The binder covered a patch of loops and helices on an ankyrin repeat domain-containing protein from Pleosporaceae. The patch included an acidic loop, a loop rich in aromatic rings, and a partly helical stretch mixing charged and nonpolar side chains. All structures and binding outcomes described here were computed, not measured.

Target sequence: MVVSPLFLEPVSCAPVETRLAAIRAALSEGFSPNELDRRPRGVGRPLDWAIEDGAAADYAHLKQNLPIVHLLLEAGADPRLPSRHPFGWSPIDSLEAWFKQYKIRPQDFPPEVLVLKSFYEKALEAMKRVADELDAKTQLAKEVAEAAREAQKEGSLFGRLKFW

Starting binder, an 84-residue miniprotein with three helices: LRKYRQDYSEEETEEYLFAFRRLVSLVRALYRKYARRGNDEKFLEIARDFEREGLEDEEMPPEERAVFLYVLIYLLEQFRREAQ

Predicted starting complex, target first:
Amino acid sequence: MVVSPLFLEPVSCAPVETRLAAIRAALSEGFSPNELDRRPRGVGRPLDWAIEDGAAADYAHLKQNLPIVHLLLEAGADPRLPSRHPFGWSPIDSLEAWFKQYKIRPQDFPPEVLVLKSFYEKALEAMKRVADELDAKTQLAKEVAEAAREAQKEGSLFGRLKFW
Amino acid sequence: LRKYRQDYSEEETEEYLFAFRRLVSLVRALYRKYARRGNDEKFLEIARDFEREGLEDEEMPPEERAVFLYVLIYLLEQFRREAQ
């Protein structure tokens, strides 16, 4: 059984350019940017791993992940999908929670945590933009499908009347 | 506090601590900044602000709020024990 590189490379200790190259290769090999990591300690999908700050990696290394976030989003990663958080938080939910905590006492946030702020702001902005685009597409698809079902019902009714 | 509490096993507690690891990391950093340097009152003030935010967050579903508050209180108790 092969563990997707998309779960491993966002949090590896290699330089970001090496990790980007490995992620591109995995995507071209057909690994899904939306696959859920089902290993015992899997946090979620590749996007959830790309913002993961609970691993042993230092925060200065993690903040270099913005190009990885962009690459995953461009490849079709859906930032609305639930992680393995007990309450199904998406990566958007996780980052919004981080900023809620920051707003409580911003002056007291430890400096080692603050190095992530700019990265998380930009990642959240990118994810929200993609989520909005996907929401609009989903709503349009639902409206088209509903209209098609209604037209089919009316066509079937009129077809029966036409035979009589 | 008791009305937020559920009886969680050690395994469930470990899962919730892992799931809320970002909060755990933040509280540990605040503990290092304030509690260990004799600023226990400042650390407790900050912890109460996080607790209040959880209690007053009307958008947070009740089950999520209960676990958030459980994790926060669990961490505060752990750090108070370690300070003694």
């Amino acid at each position: 059984m092969v563990v997707s590189p998309l779960f491993l490379e966002p949090v590896s200790c290699a330089p970001v350019e090496t990790r980007l190259a490995a992620i591109r290769a995995a995507l071209s090999e057909g690994f899904s940017p939306n696959e859920l990591d089902r290993r015992p300690r899997g946090v979620g999908r590749p996007l959830d791993w790309a913002i993961e700050d609970g691993a042993a990696a230092d925060y200065a290394h993690l903040k270099q992940n913005l190009p990885i976030v962009h690459l995953l989003l461009e490849a079709g990663a859906d930032p609305r999908l639930p992680s393995r958080h007990p309450f199904g938080w998406s990566p958007i939910d996780s980052l919004e929670a981080w900023f809620k905590q920051y707003k409580i006492r911003p002056q007291d946030f430890p400096p080692e945590v603050l190095v992530l702020k700019s990265f998380y702001e930009k990642a959240l902005e990118a994810m929200k933009r993609v989520a909005d685009e996907l929401d609009a597409k989903t709503q349009l698809a639902k409206e088209v499908a509903e209209a098609a079902r209604e037209a089919q019902k009316e066509g079937s009714l009129f077809g029966r009347l036409k035979f009589w | 506090l008791r009305k937020y509490r559920q009886d969680y096993s050690e395994e469930e507690t470990e899962e919730y601590l892992f799931a809320f690891r970002r909060l755990v990391s933040l509280v540990r950093a605040l503990y290092r900044k304030y509690a260990r340097r004799g600023n226990d009152e400042k650390f407790l003030e900050i912890a109460r602000d996080f607790e209040r935010e959880g209690l007053e967050d009307e958008e947070m579903p009740p089950e999520e709020r209960a676990v958030f508050l459980y994790v926060l209180i669990y961490l505060l108790e752990q750090f108070r024990r370690e300070a003694q």

Each step was made on the best design so far, called the baseline, and compared with it.

Step 1 was Ile73Glu, in binder helix 3, where the isoleucine had no lasting contact with the target. With this substitution, predicted affinity rose sharply, and Glu73 entered the baseline. The glutamate made no lasting contact either, although binder Glu64 now lay against target Trp89. The effect may have been indirect, as the contacts did little to explain its size.

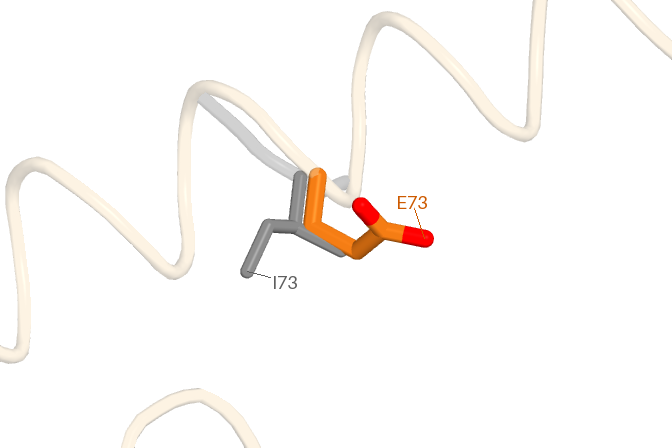
Ile73Glu, with the old side chain in gray and the new in orange; target residues, blue in close-ups, are too distant to appear here. Only one of the repeated predictions is pictured each time, with dashes for its possible hydrogen bonds; the discussion ignores those that don't recur across predictions.

Step 2, Phe50Ser, replaced a helix 2 ring that rested on target Gln101 and Ile104. Relative to the baseline, it made a far poorer predicted binder and was dropped. The variant could not be placed reliably on the target. Serine was probably too small and polar to cover that surface.

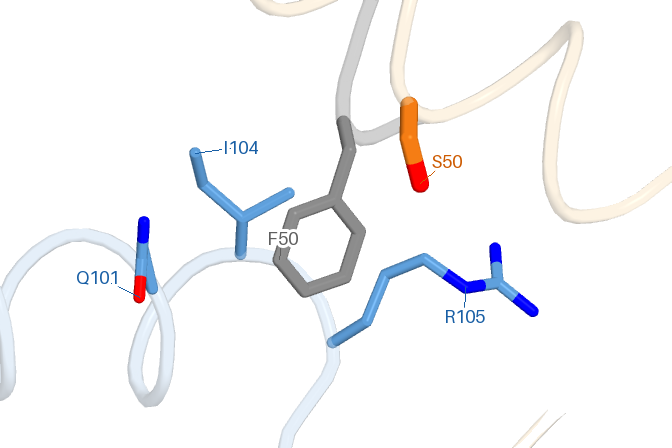
Phe50Ser beside target Gln101, Ile104 and Arg105.

Step 3, Glu63Leu, changed a helix 3 residue lying against target Phe87. Modelled binding deteriorated greatly, and Glu63 stayed. No dependable bound arrangement emerged. Leucine can suit an aromatic neighbour, so the loss suggested that this position also needed polarity or charge.

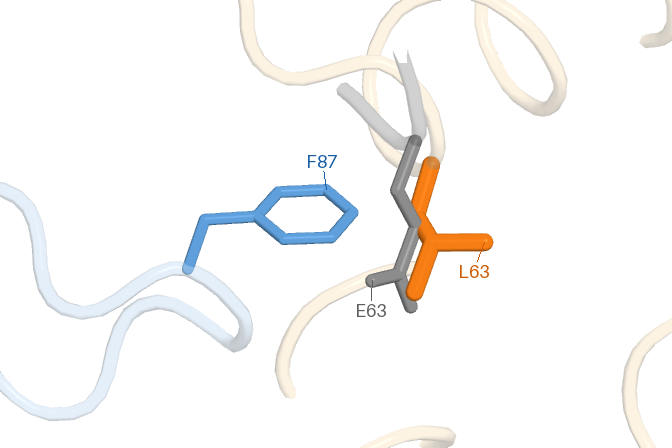
Glu63Leu overlaid on the baseline pose, with target Phe87.

Step 4 was Glu64Tyr, in helix 3, where the glutamate touched target Phe87 and Trp89 and hydrogen-bonded to the latter. In silico, it lowered affinity steeply and was set aside. The binder's placement became uncertain. A bulky ring probably could not reproduce the way a carboxylate accepts a hydrogen bond from the tryptophan NH.

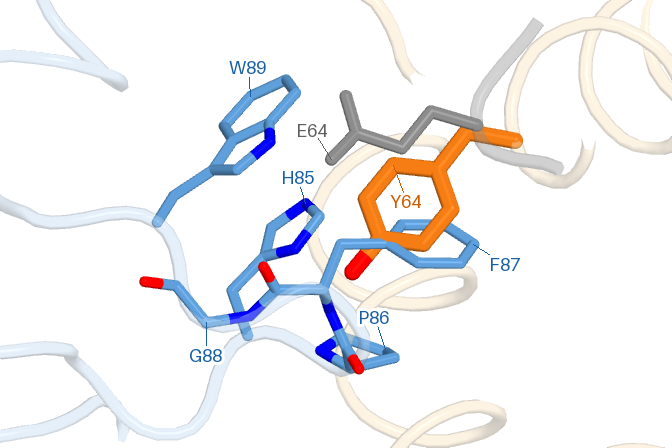
Glu64Tyr overlaid on the baseline pose, with the target loop from His85 to Trp89.

Step 5, Glu64Gln, gave the same partner of target Phe87 and Trp89 an amide in place of its carboxylate. The variant was predicted to bind more loosely than the baseline and was not kept. Gln64 preserved the Phe87 contact and the hydrogen bond but no longer nestled against Trp89. The neutral amide may have been a weaker acceptor, with its similar shape limiting the damage.

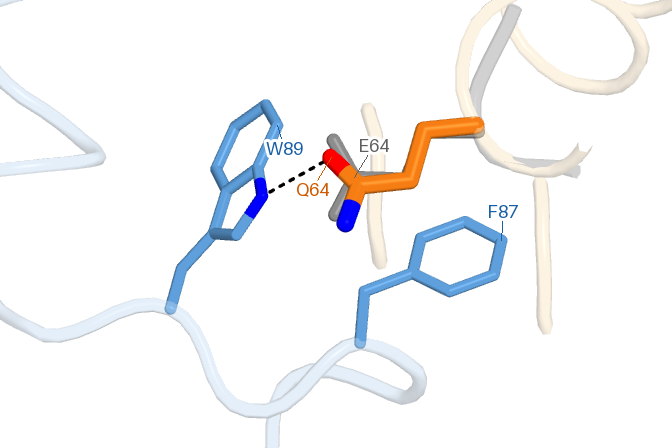
Glu64Gln with target Phe87 and Trp89.

Step 6 combined Tyr16Phe, Met60Glu and Val67Gly. In the binder, Tyr16 of helix 1 touched target Pro86, Val67 of helix 3 touched target Phe87, and the loop residue Met60 had no regular partner. With these substitutions, predicted affinity fell sharply, and none was carried forward. No clear binding geometry remained. Glycine could have removed a nonpolar contact and loosened its helix, but this step did not separate the three effects.

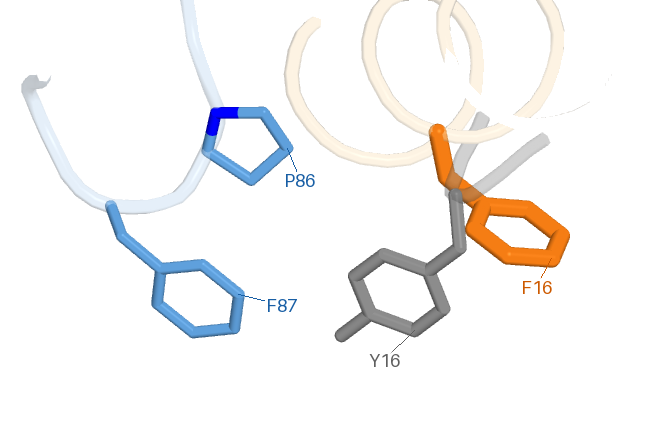
Tyr16Phe overlaid on the baseline pose, with target Pro86 and Phe87.

Step 7, Arg21Phe, replaced a helix 1 arginine that formed a salt bridge with target Glu52. It made the design a much poorer binder in the prediction, so Arg21 stayed. The complex was left poorly defined, plausibly because phenylalanine offered the acidic loop no complementary charge.

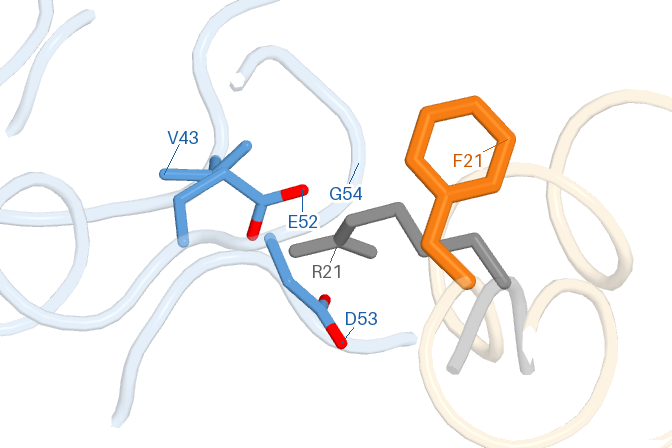
Arg21Phe with target Val43, Glu52, Asp53 and Gly54.

Step 8, Phe50Met, put a flexible chain where the ring met target Gln101 and Ile104. Computed binding worsened greatly, and the baseline stood. Met50 still reached both residues. Elsewhere, binder Arg22 gained contact with target Trp98, and binder Lys33 with target Phe109 and Pro110, while binder Leu26 and Glu64 lost their close fit against target Pro110 and Trp89, respectively. Together with the serine result, this suggested that the site needed a broad, rigid ring and that hydrophobicity alone was insufficient.

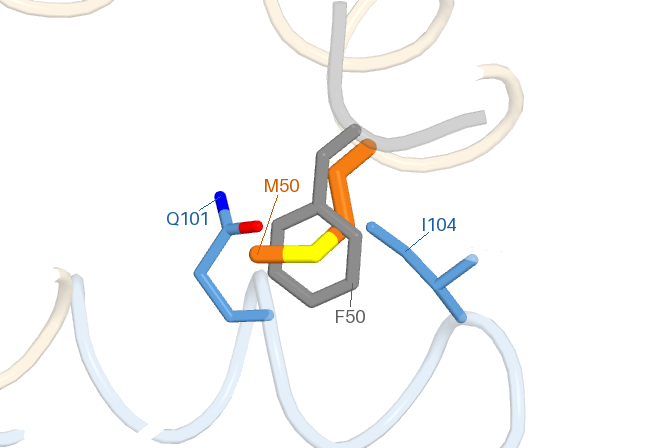
Phe50Met with target Gln101 and Ile104.

Step 9 was Leu23Phe, at a helix 1 position touching target Gln101. In silico, it raised affinity, and Phe23 joined the baseline. The ring met the same glutamine, and its flat face may have covered that side chain more fully than leucine had.

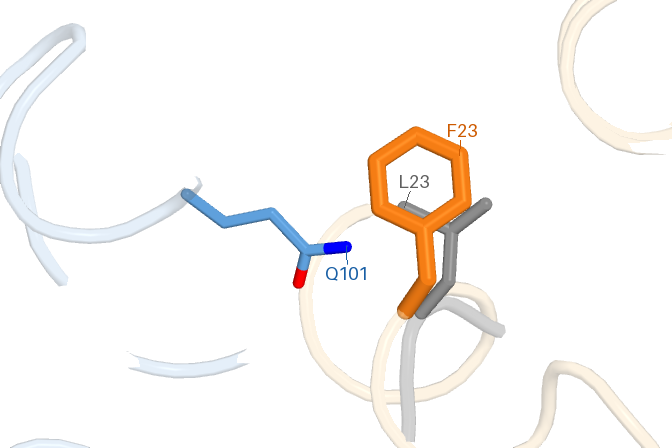
Leu23Phe with target Gln101.

Step 10 combined Arg22Gly, Lys33Ala and Glu64Gln. In binder helix 1, Arg22 formed salt bridges with target Glu52 and Asp53 and a hydrogen bond to the backbone of target Ile51, while Lys33 bonded to the backbone of target Asp108. Binder Glu64 sat against target Phe87 and Trp89. The variant was predicted to be far looser than the baseline and was discarded.

The binder shifted on the target. Its Gly22 had no stable partner, its Ala33 touched target Pro110 and Glu112, and its Gln64 kept only target Phe87. New polar contacts formed, but binder Phe23 left target Gln101, and binder Leu26 and Ala29 left target Pro110. Losing several polar anchors at once may have allowed the shift, though only Glu64Gln had been shown to be unfavorable alone.

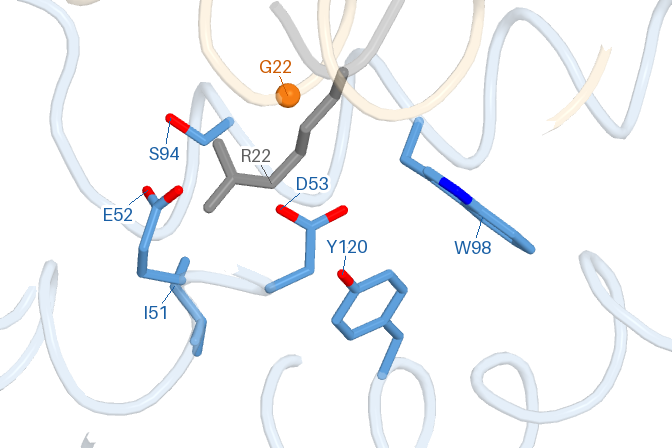
Arg22Gly with target residues including Ile51, Glu52, Asp53 and Trp98.

Step 11, Ile46Lys, altered a helix 2 residue tucked against target Arg105 and Asp108. With lysine there, predicted affinity dropped steeply, and Ile46 was retained. No trustworthy complex was obtained. Lysine might have paired with the aspartate, but lost nonpolar contact and repulsion from the arginine probably counted for more.

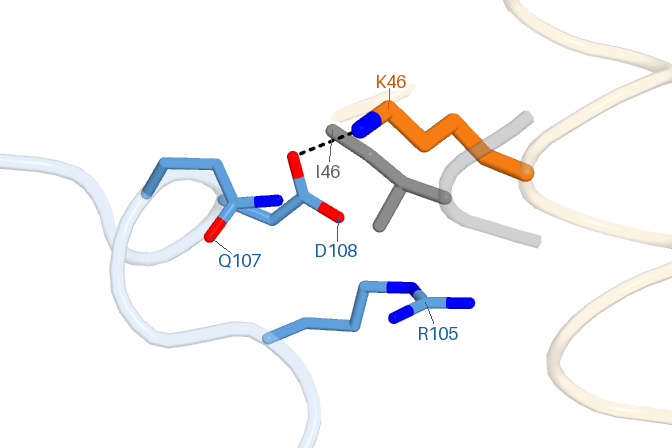
Ile46Lys with target Arg105, Gln107 and Asp108.

Step 12 combined Arg22Gly, Arg36Gly and Phe68Tyr. In the binder, Arg22 engaged target Ile51, Glu52 and Asp53, Arg36 in helix 1 had no persistent contact, and Phe68 in helix 3 only grazed target Gln101. Relative to the baseline, the set made a better predicted binder, and all three were carried forward.

Binder Gly22 just brushed target Asp53, neither Gly36 nor Tyr68 held a contact, and binder Arg21 gained one with target Gly54. Removing a long side chain may have let the acidic loop settle closer, but no single substitution could be credited. The salt bridges from position 22 were evidently dispensable in this combination.

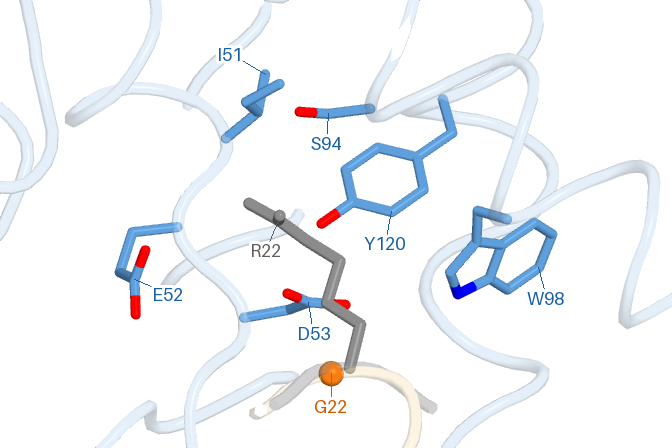
Arg22Gly shown with target Ile51, Glu52, Asp53, Ser94, Trp98 and Tyr120.

Step 13, Phe23Lys, exchanged the ring on target Gln101 for a charged chain. Modelled binding deteriorated severely, and Phe23 stayed. The variant found no convincing position on the target. The order of phenylalanine, then leucine, then lysine suggested a site that rewarded nonpolar area and tolerated positive charge poorly.

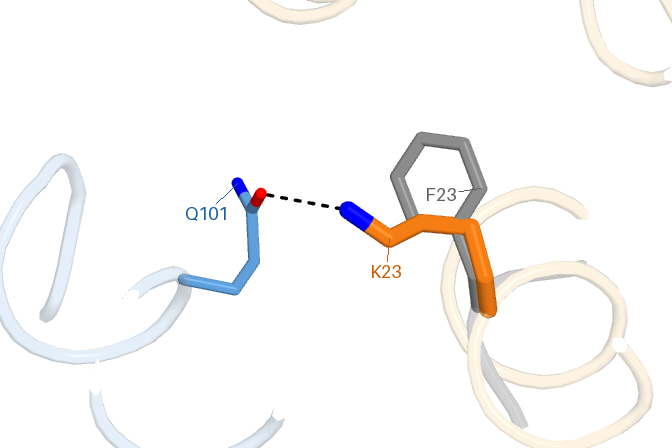
Phe23Lys with target Gln101.

Step 14 was Tyr16Phe alone, removing the hydroxyl from the ring beside target Pro86. In silico, affinity was essentially unaltered, and the baseline kept tyrosine. Phe16 no longer touched the target consistently, so that contact probably contributed little. This pointed to Met60Glu, Val67Gly or both as the trouble in step 6, although the baseline had since changed.

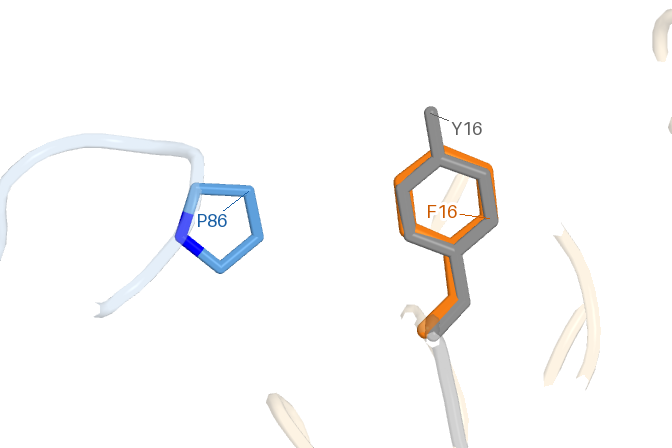
Tyr16Phe with target Pro86.

Step 15, Phe20Tyr, added a hydroxyl to a helix 1 ring set among target His85, Phe87 and Trp89. The variant was predicted to be about on par with the baseline and was not adopted. Tyr20 kept the histidine and tryptophan contacts but lost the phenylalanine, and binder Glu64 no longer pressed against target Trp89. The remaining ring contacts apparently sufficed.

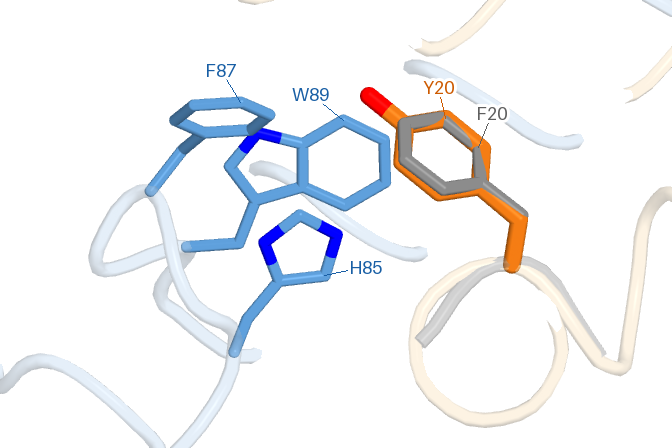
Phe20Tyr with target His85, Phe87 and Trp89.

Step 16, Glu64Leu, placed a nonpolar side chain where glutamate touched target Phe87 and hydrogen-bonded to target Trp89. With it, computed affinity fell a long way, and Glu64 remained. The binding mode could not be resolved. Leucine cannot accept a hydrogen bond through its side chain, and all three replacements tried here were consistent with a need for a well-placed, preferably charged acceptor.

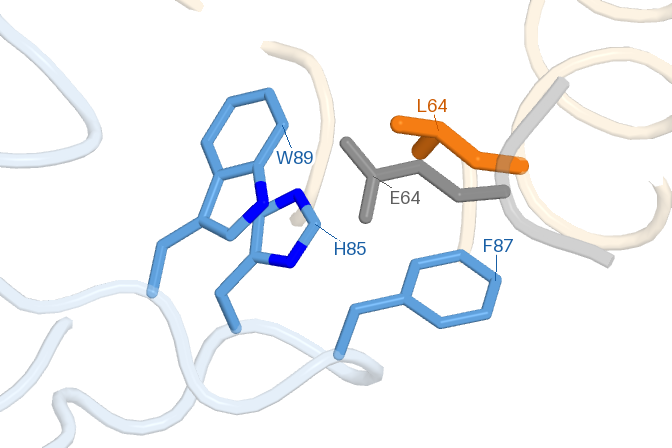
Glu64Leu overlaid on the baseline pose, with target His85, Phe87 and Trp89.

The best design overall was the one from step 12, carrying Arg22Gly, Leu23Phe, Arg36Gly, Phe68Tyr and Ile73Glu. It was predicted to bind far better than the start, with a confidently modelled interface.

Final sequence: LRKYRQDYSEEETEEYLFAFRGFVSLVRALYRKYAGRGNDEKFLEIARDFEREGLEDEEMPPEERAVYLYVLEYLLEQFRREAQ

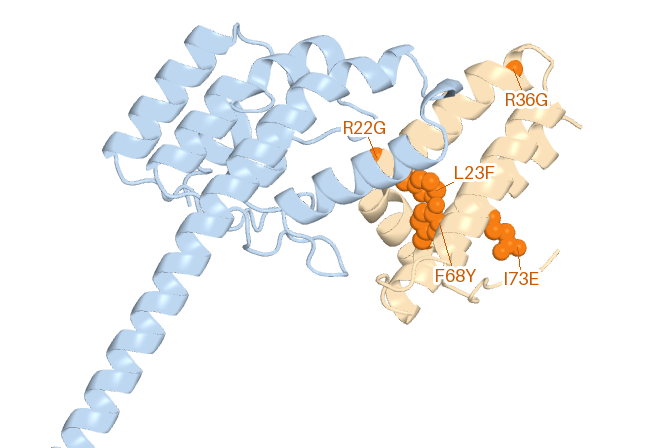
The whole final complex, with the target in pale blue, the binder in pale orange and the side chains that differ from the start as orange spheres.

Taken together, the predictions favored nonpolar binder side chains along the target's partly helical stretch: phenylalanine at 23 and 50 over target Gln101, the latter also covering target Ile104, and isoleucine at 46 beside target Arg105 and Asp108. At the target's aromatic loop, they favored binder glutamates at 63 and 64, with Glu64 accepting a hydrogen bond from target Trp89, and allowed either phenylalanine or tyrosine at binder positions 16 and 20. At the acidic loop, they favored binder Arg21 paired with target Glu52.

Glutamate was also preferred at binder position 73, outside the direct contacts, while Gly22, Gly36 and Tyr68 were supported only as a group. Other contacts, such as binder Leu26 on target Pro110 and the salt bridges from binder Glu45 and Asp49 to target Arg105, went untested by substitution. The predictions argued against lysine at binder positions 23 or 46, giving up the ring at 50, and uncharged replacements at 21, 63 or 64, even where an aromatic neighbour made a hydrophobic side chain look attractive.